Designing a minibinder against a putative plant esterase

The target is a putative SGNH hydrolase-type esterase domain-containing protein from the Asteroideae, and the sequence used may be just one domain of it.

Target sequence: MQVQALSLGQQVDYFTMVRDRLVRQLGPSGAQAHLSKSLFPIVIGTNDLFAYFTVGSLVAKLYTPQQYVDRMLSTFKGLFKTLYGLGARKLVVTGVPAIGCCPIQRRTNRTGECNIKLNNMTIKYNDGLKMMLQGLKSELPGMNSAYFDYYGAWVSLFQNETYGFTEIKEACCGLGNLNADVLCIPIARFCPNRKNYFFWDRVHTTEAAASFFSEMLYSGSQQFMVPMNVEQLLAG

The starting binder has 70 residues: MADIEIVWIPNKENPDEPIDYDDDDDEEEYYDVEDEEEVKKVIKRALKKFLQYALDNSSSSILLILLREL

Structure prediction before any mutation:
């Protein structure tokens, strides 16, 4: 079931309201001290990349993939600077995962293969995002970020059967081709064992997969968390 | 006692399990947590939900976890 999401501007406005509440409660210095210890998990760009590949996409008519990625990164750099100005100091920023491999993307291919073009564009974006975060550390005093290679984490779970995911193409809950024609609606077909499925529905991972990723984020090694994991970030 | 405030700007749906979707209508912004292991569990659960919701969004979700010093 799809519900509406807040725009970036609305999310920034909401954070501003939270900051203003903290200032009323703690004073300006107290609010900043509190915000400096707080964690800001951020994922950004997923739906922009999906939108580029949507049938009839206007942005795909206006921009090459690299031009569009450059515009995304420019906009998001501005967002990170705005969050810093509002008091954010400890960021956990995820890359966009291998979204070309979602059931909604695979369902259009004869053999259920990933959308390679979408994945390639995602890699371009993730590389730029990682480099941009490194640059912001030098530019913004006291800002610390941990980057989660969510793309690599998905690929790792696809390739290593010891994680227990024997079904990586089909959604557990849905209807139609790869169980991906609809979201998990009341009449949907459910797989018999969701713990073996990587995807819950046409775009979402299962709780089992999300549990692996949350462990990687919080206490994982530098394979996927650079330069530190969340536990380390919070300790600093 | 650690106080954890989760400032959540999610879509309204639970993406993983229908039963859990119906049960959790009282979203507490604040957690009164007694020890470090409970703090860790709360943060991990919030991060897990954050990762599951990240693909629903027309842009991005900003999940703010406000931690009090113990």
């Amino acid at each position: 079931m799809q519900v509406q999401a807040l725009s970036l501007g609305q999310q920034v406005d909401y954070f501003t309201m939270v900051r203003d509440r903290l200032v009323r409660q703690l004073g300006p210095s107290g609010a900043q001290a509190h915000l400096s210890k707080s964690l800001f998990p951020i994922v950004i760009g997923t739906n922009d990349l999906f939108a580029y590949f949507t049938v009839g996409s206007l942005v795909a008519k206006l921009y090459t993939p690299q031009q569009y990625v450059d515009r995304m990164l420019s906009t998001f750099k501005g967002l990170f600077k705005t969050l810093y100005g509002l008091g954010a100091r400890k960021l956990v920023v995820t890359g966009v995962p291998a979204i070309g491999c979602c059931p909604i993307q695979r369902r259009t291919n004869r053999t259920g293969e990933c959308n390679i073009k979408l994945n390639n564009m995602t890699i371009k974006y993730n590389d730029g995002l990682k480099m941009m975060l490194q640059g912001l550390k030098s530019e913004l005093p006291g800002m610390n970020s941990a980057y989660f290679d969510y793309y690599g984490a998905w690929v790792s779970l696809f390739q290593n059967e010891t994680y227990g995911f024997t079904e990586i193409k089909e959604a557990c809950c849905g209807l139609g081709n790869l169980n991906a024609d609809v979201l998990c609606i009341p009449i949907a077909r459910f797989c018999p064992n969701r713990k073996n499925y990587f995807f819950w529905d046409r775009v979402h991972t299962t709780e089992a997969a999300a549990s692996f990723f949350s462990e990687m984020l919080y206490s994982g090694s530098q394979q996927f968390m650079v330069p530190m994991n969340v536990e380390q970030l919070l300790a600093g | 006692m650690a106080d954890i405030e989760i400032v959540w700007i999610p879509n309204k749906e639970n993406p993983d399990e229908p039963i859990d979707y119906d049960d959790d209508d009282d979203e507490e912004e604040y957690y009164d947590v007694e020890d470090e292991e409970e703090v860790k569990k709360v943060i991990k659960r919030a991060l897990k939900k954050f990762l599951q919701y990240a693909l629903d969004n027309s842009s991005s979700s900003i999940l703010l976890i406000l931690l009090r010093e113990l």

The site on the target includes a strand from Leu39 to Ile44, a helix bearing Gln11, Tyr14 and Phe15, and another running from Glu207 to Tyr218. The binder lays its third strand alongside the target's strand and its helix against the latter helix. All structures and outcomes here are model predictions, and none comes from experiment. Each round starts from the best design so far and is compared with it. Changed residues always belong to the binder, and the residues they touch belong to the target.

1. Serine 59 changes to lysine. The serine sits in a loop and only grazes Asn47. The change is predicted to be neutral. Lysine makes the same faint contact, so its charge seems to find no partner, and the starting design stays.

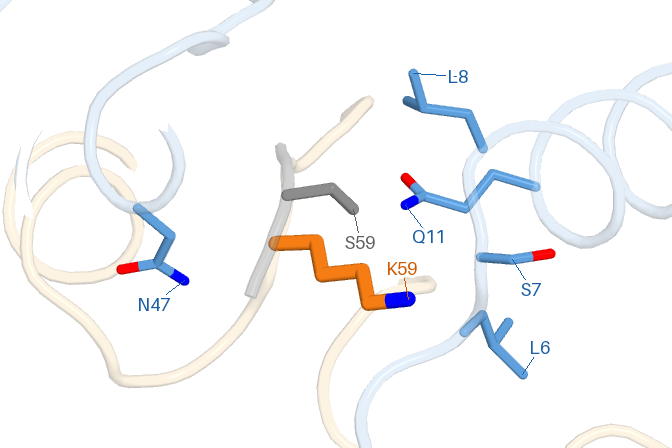
Serine 59 to lysine near target Gln11 and Asn47, with the old side chain gray, the new one orange and target residues blue. Here and below, any dashes link polar atoms that lie close in one sampled model; the discussion ignores those that don't recur across predictions.

2. Aspartate 16 changes to serine, lysine 48 to phenylalanine, glutamine 52 to valine and isoleucine 65 to tryptophan. Loop residue Asp16 hydrogen-bonds through the backbone to Trp200. In the helix, Lys48 forms a salt bridge with Glu207, and Gln52 rests on Ala210. Ile65 pairs with the backbone of Leu39 and touches Pro41. Together the changes are predicted to weaken binding, and are dropped. The Trp200 bond and the salt bridge vanish, and Val52 and Trp65 hardly reach the target. Tryptophan may be too bulky to preserve strand pairing, but no change is isolated.

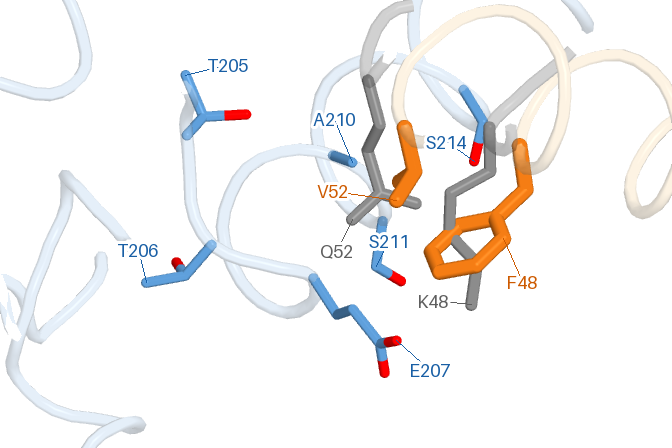
Lysine 48 to phenylalanine and glutamine 52 to valine, beside target Glu207, Ala210 and Ser211.

3. Alanine 54, a helix residue lying against Val43, changes to leucine. The predicted effect is neutral, so alanine stays. Leucine keeps Val43 and also reaches Tyr150, which suggests there is room here but little reward for filling it.

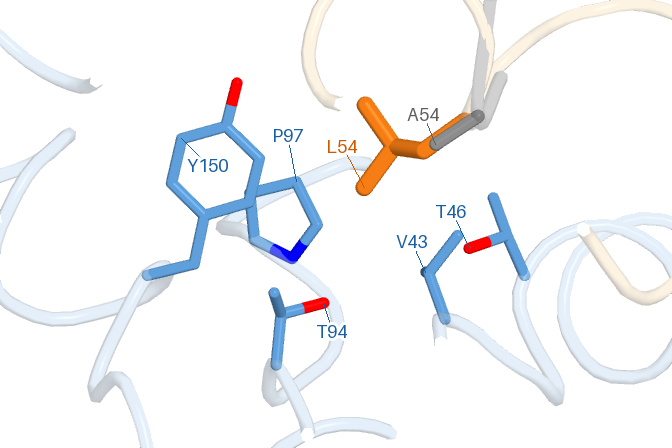
Alanine 54 to leucine, with target Val43 and Tyr150.

4. Tyrosine 30 changes to histidine, isoleucine 43 to leucine, leucine 51 to glutamine and glutamate 69 to isoleucine. Tyr30, in the second strand, has no lasting contact. In the helix, Ile43 touches Tyr218, and Leu51 nestles against Tyr150, Phe213 and Leu217. Glu69 forms a salt bridge with Lys37. This set is predicted to be deleterious and is discarded. The binder shifts, Leu43 moves onto Pro41, Leu217 and Val230, and Gln51 and Ile69 lose touch with the target. A polar amide facing a hydrophobic patch is a plausible cause, though the other changes may contribute.

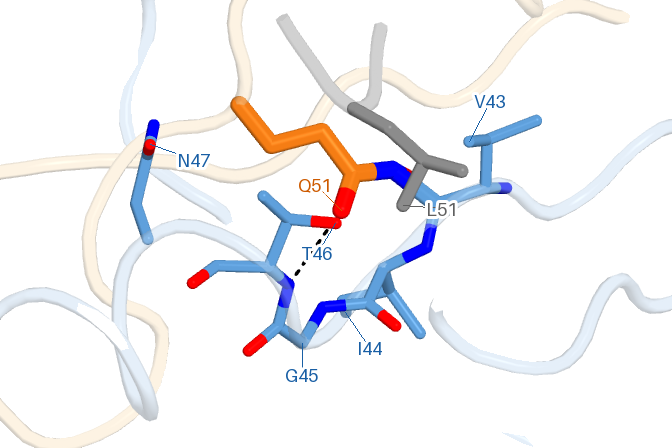
Leucine 51 to glutamine near target Val43 and Thr46, with the old binder laid onto the new pose.

5. Glutamate 13, a loop residue that just brushes Val3, changes to glycine. Predicted binding is about the same, and the change is not kept. Glycine makes no stable contact, but there was probably little to lose.

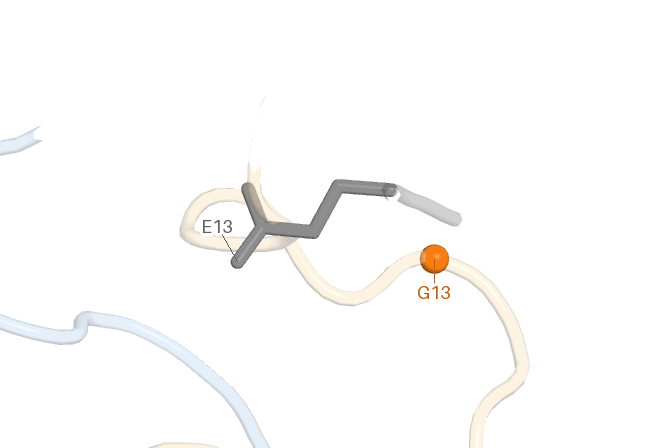
Glutamate 13 to glycine, with the old binder laid onto the new pose and no target residue close enough to draw.

6. Isoleucine 9 changes to glutamate. The isoleucine sits in a loop against Gln11 and Tyr14. This is predicted to be neutral, and isoleucine remains. Glutamate gives up those contacts, so they may be worth little, or a new backbone hydrogen bond between binder Asp56 and target Asn47 may compensate.

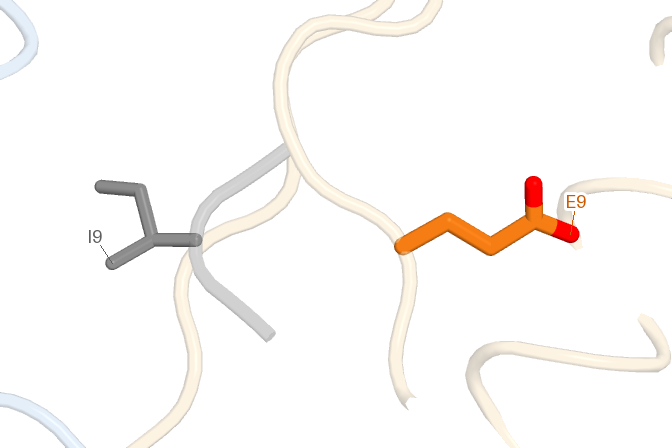
Isoleucine 9 to glutamate, with the old binder laid onto the new pose and no target residue within drawing range.

7. Proline 15 changes to histidine, lysine 48 to glutamine, aspartate 56 to alanine and leucine 64 to phenylalanine. Loop residue Pro15 has no regular partner, Lys48 pairs with Glu207, and Asp56, ending the helix, hydrogen-bonds to His204. Leu64, in the third strand, lies on Phe15 and Phe40. The combination is predicted to leave binding much as it was, and is set aside. His15 skims Val3, and Phe64 keeps the aromatic partners. The salt bridge and the hydrogen bond both go, so neither looks essential, although gains and losses could cancel.

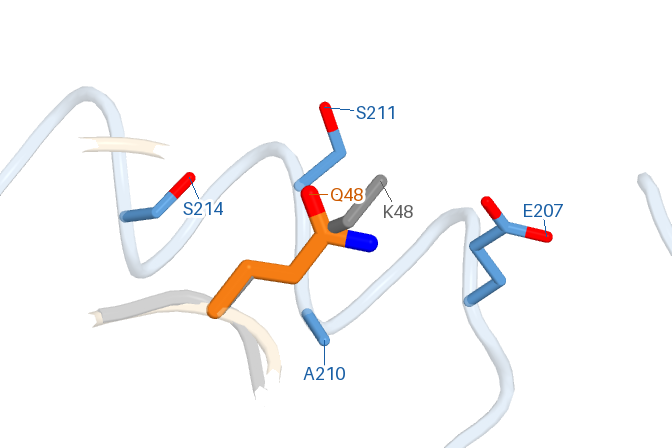
Lysine 48 to glutamine, with target Glu207, Ala210 and Ser211.

8. Phenylalanine 50 changes to valine. From the helix, the ring covers Pro41, Ile42 and Val43 on the target's strand. The prediction is neutral, so phenylalanine stays. Valine loses Ile42 but holds Pro41 and Val43, suggesting that a small hydrophobic group suffices.

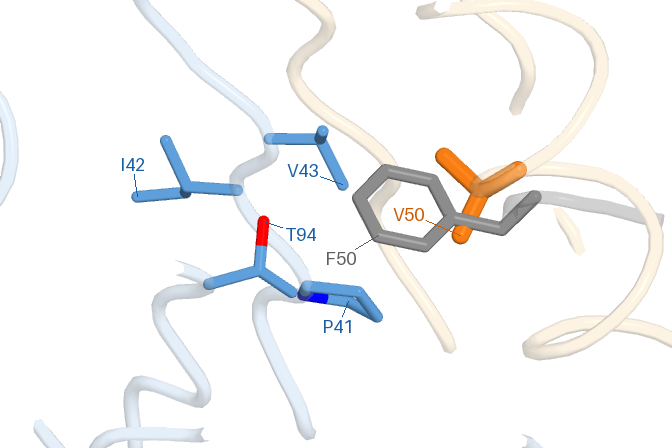
Phenylalanine 50 to valine, against target Pro41, Ile42 and Val43.

9. The same phenylalanine 50, over Pro41 to Val43, changes to leucine. This too is predicted to be neutral and is not adopted. Leucine keeps the same partners as valine, further evidence that an aromatic ring is optional here.

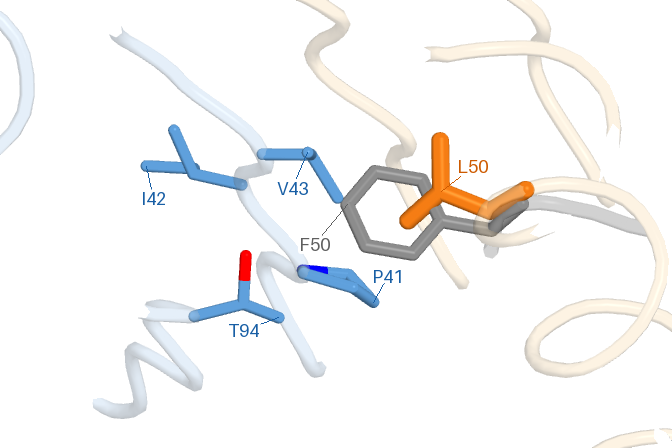
Phenylalanine 50 to leucine, against target Pro41, Ile42 and Val43.

10. Glutamate 13 changes to arginine, lysine 40 to glutamate, serine 60 to aspartate and glutamate 69 to methionine. Glu13 grazes Val3, helix residue Lys40 leans on Tyr218, and Glu69 pairs with Lys37. Ser60, opening the third strand, touches Ile44 and has a backbone hydrogen bond to Gln11. No clear change in binding is predicted, and none of these is kept. Glu40 now sits near Glu215 and Asp60 near Asp48, placing like charges together, and the Lys37 salt bridge is gone. The contacts do not explain why this is tolerated.

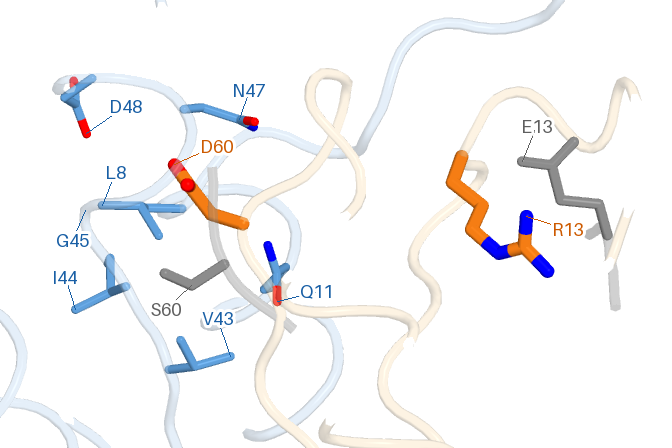
Serine 60 to aspartate and glutamate 13 to arginine, with target Gln11, Ile44 and Asp48.

11. Glutamine 52, which rests on Ala210, changes to threonine. The result is predicted to be neutral, leaving the starting design in place. Threonine leaves Ala210 and only brushes His204, so the original contact probably contributes little.

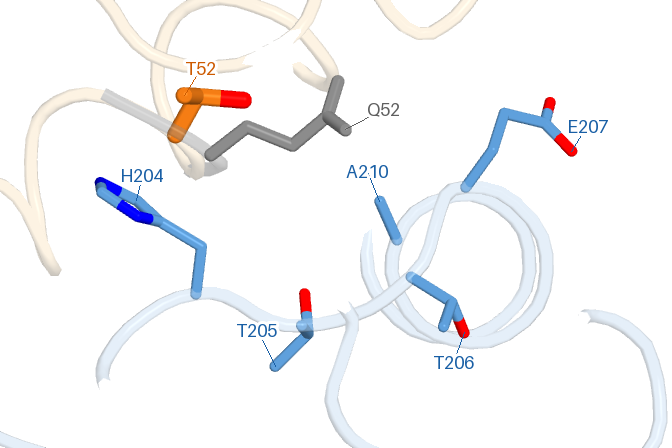
Glutamine 52 to threonine, near target His204 and Ala210.

12. Lysine 44 changes to isoleucine, phenylalanine 50 to tyrosine, leucine 51 to arginine and arginine 68 to lysine. Helix residue Lys44 forms a salt bridge with Glu215 and touches Tyr218, and Phe50 covers the target's strand. Leu51 meets Tyr150, Phe213 and Leu217, while Arg68, in the third strand, lies on His34. These changes are predicted to weaken binding greatly and are rejected. The model cannot place the binder with confidence, so no new contacts can be read. Burying arginine's charge in a hydrophobic patch would be costly, which fits round 4, but neither round tests position 51 alone.

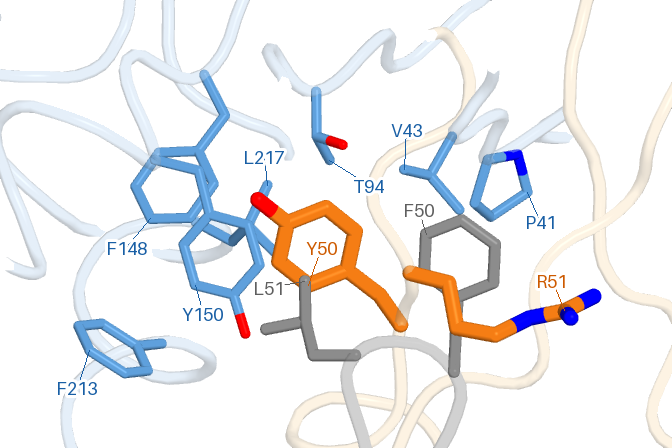
Leucine 51 to arginine and phenylalanine 50 to tyrosine, laid onto the earlier design's pose near target Pro41, Tyr150, Phe213 and Leu217.

13. Alanine 54, against Val43, changes to phenylalanine. Predicted binding holds level, and alanine is retained. The ring makes only glancing contact with Val43. As with leucine, extra bulk seems to bring no advantage.

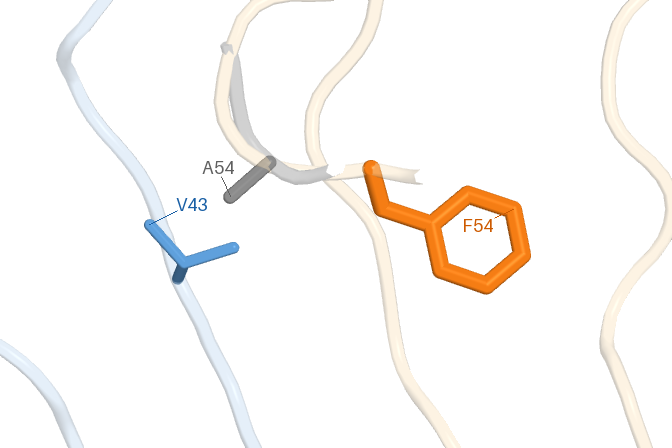
Alanine 54 to phenylalanine, beside target Val43.

14. Glutamate 5 changes to proline, isoleucine 43 to valine, leucine 64 to proline and leucine 66 to valine. Glu5, in the first strand, forms a salt bridge with Arg21, and Ile43 touches Tyr218. Leu64 lies on Phe15 and Phe40, while Leu66 loosely borders Leu22, Leu35 and their neighbors. The set is predicted to be deleterious and goes no further. The binder shifts, and although Val43 keeps Tyr218, positions 5, 64 and 66 lose their contacts. Proline has no backbone NH and fits strands poorly, so the prolines are likely, though unproven, culprits.

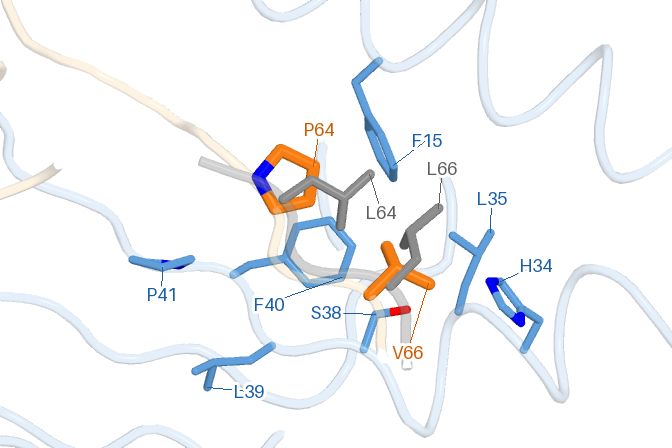
Leucine 64 to proline and leucine 66 to valine, near target Phe15, Leu35 and Phe40.

15. Isoleucine 9, against Gln11 and Tyr14, changes to leucine. This is predicted to strengthen binding, and the variant becomes the best design so far. Leucine keeps those partners and adds Phe15. Elsewhere, binder Pro10 meets target Gln11, and binder Ile62 meets target Leu83. Leucine branches farther from the backbone, which may let it reach an aromatic surface that neither isoleucine nor glutamate uses.

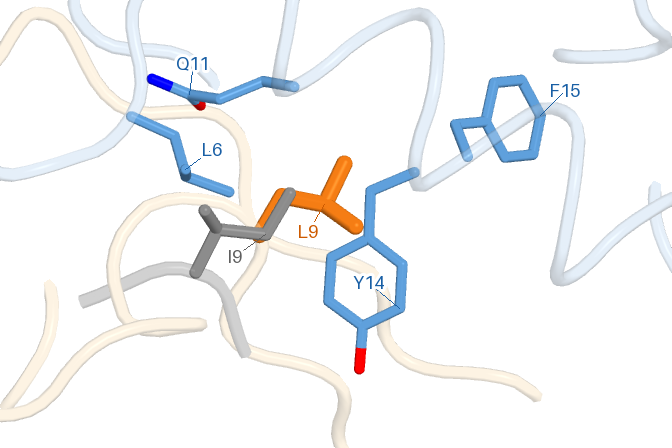
Isoleucine 9 to leucine, with target Gln11, Tyr14 and Phe15.

16. Serine 60 changes to alanine. In the design carrying Leu9, the serine touches Leu8 and Ile44 and has a backbone hydrogen bond to Gln11. The change is predicted to be beneficial and is carried forward. Alanine keeps the same contacts, while binder Ser59 gains a hydrogen bond to target Asp48. A methyl group may suit these hydrophobic neighbors better than a hydroxyl. Since aspartate was tolerated in round 10, this looks more like a preference than a requirement.

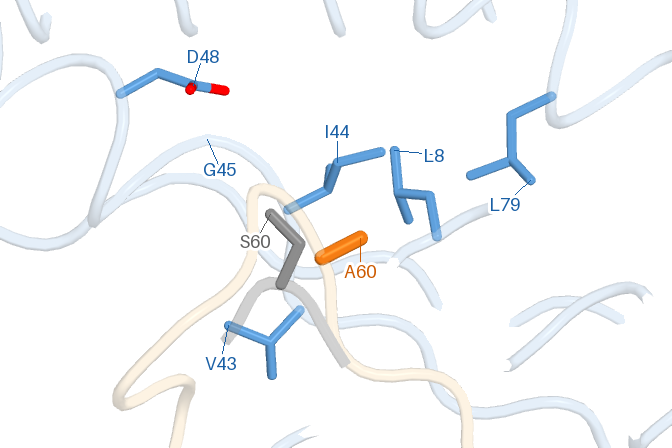
Serine 60 to alanine, with target Leu8, Ile44 and Asp48.

17. Serine 58, a loop residue with a backbone hydrogen bond to Asn47, changes to glycine. The predicted effect is neutral, and serine stays. Glycine keeps the bond, as expected for an interaction that needs no side chain.

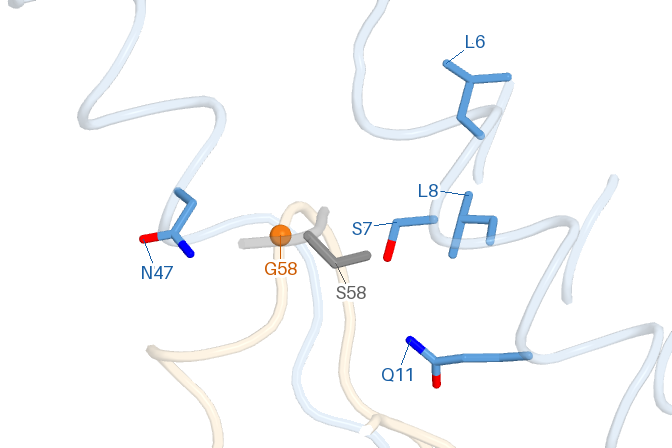
Serine 58 to glycine, near target Gln11 and Asn47.

18. Asparagine 14 changes to tyrosine, aspartate 56 to asparagine, serine 58 to glycine and leucine 67 to tyrosine. Loop residue Asn14 has no lasting contact, Asp56 hydrogen-bonds to His204, and Ser58 to Asn47. Leu67, in the third strand, has backbone hydrogen bonds to His34 and Ser38 and touches Leu234. Together they are predicted to strengthen binding, and all are kept. The new tyrosine at 14 stays clear of the target, Asn56 and Gly58 preserve their bonds, and Tyr67 holds Ser38 and Leu234 but loses His34. These contacts do not account for the gain. Gly58 was neutral alone, and no single change can be credited.

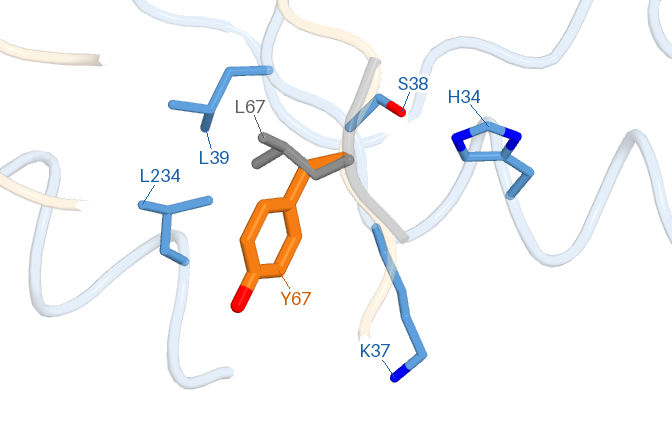
Leucine 67 to tyrosine, with target His34, Ser38 and Leu234.

The best design overall comes from round 18 and carries Leu9, Tyr14, Asn56, Gly58, Ala60 and Tyr67. It is predicted to bind far more strongly than the starting design, with a confidently modelled interface.

Final sequence: MADIEIVWLPNKEYPDEPIDYDDDDDEEEYYDVEDEEEVKKVIKRALKKFLQYALNNGSASILLILYREL

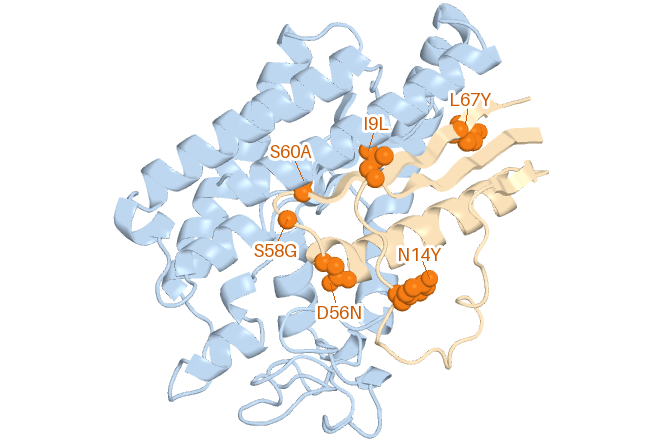
The whole final complex, with the target pale blue, the binder pale orange and side chains that differ from the start as orange spheres.

The predictions favor a binder that pairs its backbone with the target's strand and covers the nearby hydrophobic surface. Binder positions 61, 63 and 65 pair with target Val43, Pro41 and Leu39, while leucine or phenylalanine at 64 covers target Phe15 and Phe40. From the binder's helix, Leu47 meets target Pro41, Leu217 and Val230, and Leu51 meets target Tyr150, Phe213 and Leu217. Binder position 50 accepts hydrophobic side chains of several sizes, and alanine is enough at 54.

The clearest predicted gains come from modest changes to the binder: leucine at 9, reaching target Phe15, and alanine at 60, beside target Leu8 and Ile44. The salt bridges from binder positions 48 and 69 appear dispensable. The predictions argue against polar or charged side chains at 51, proline in the contacting strands and tryptophan at 65, although each was tried only alongside other changes.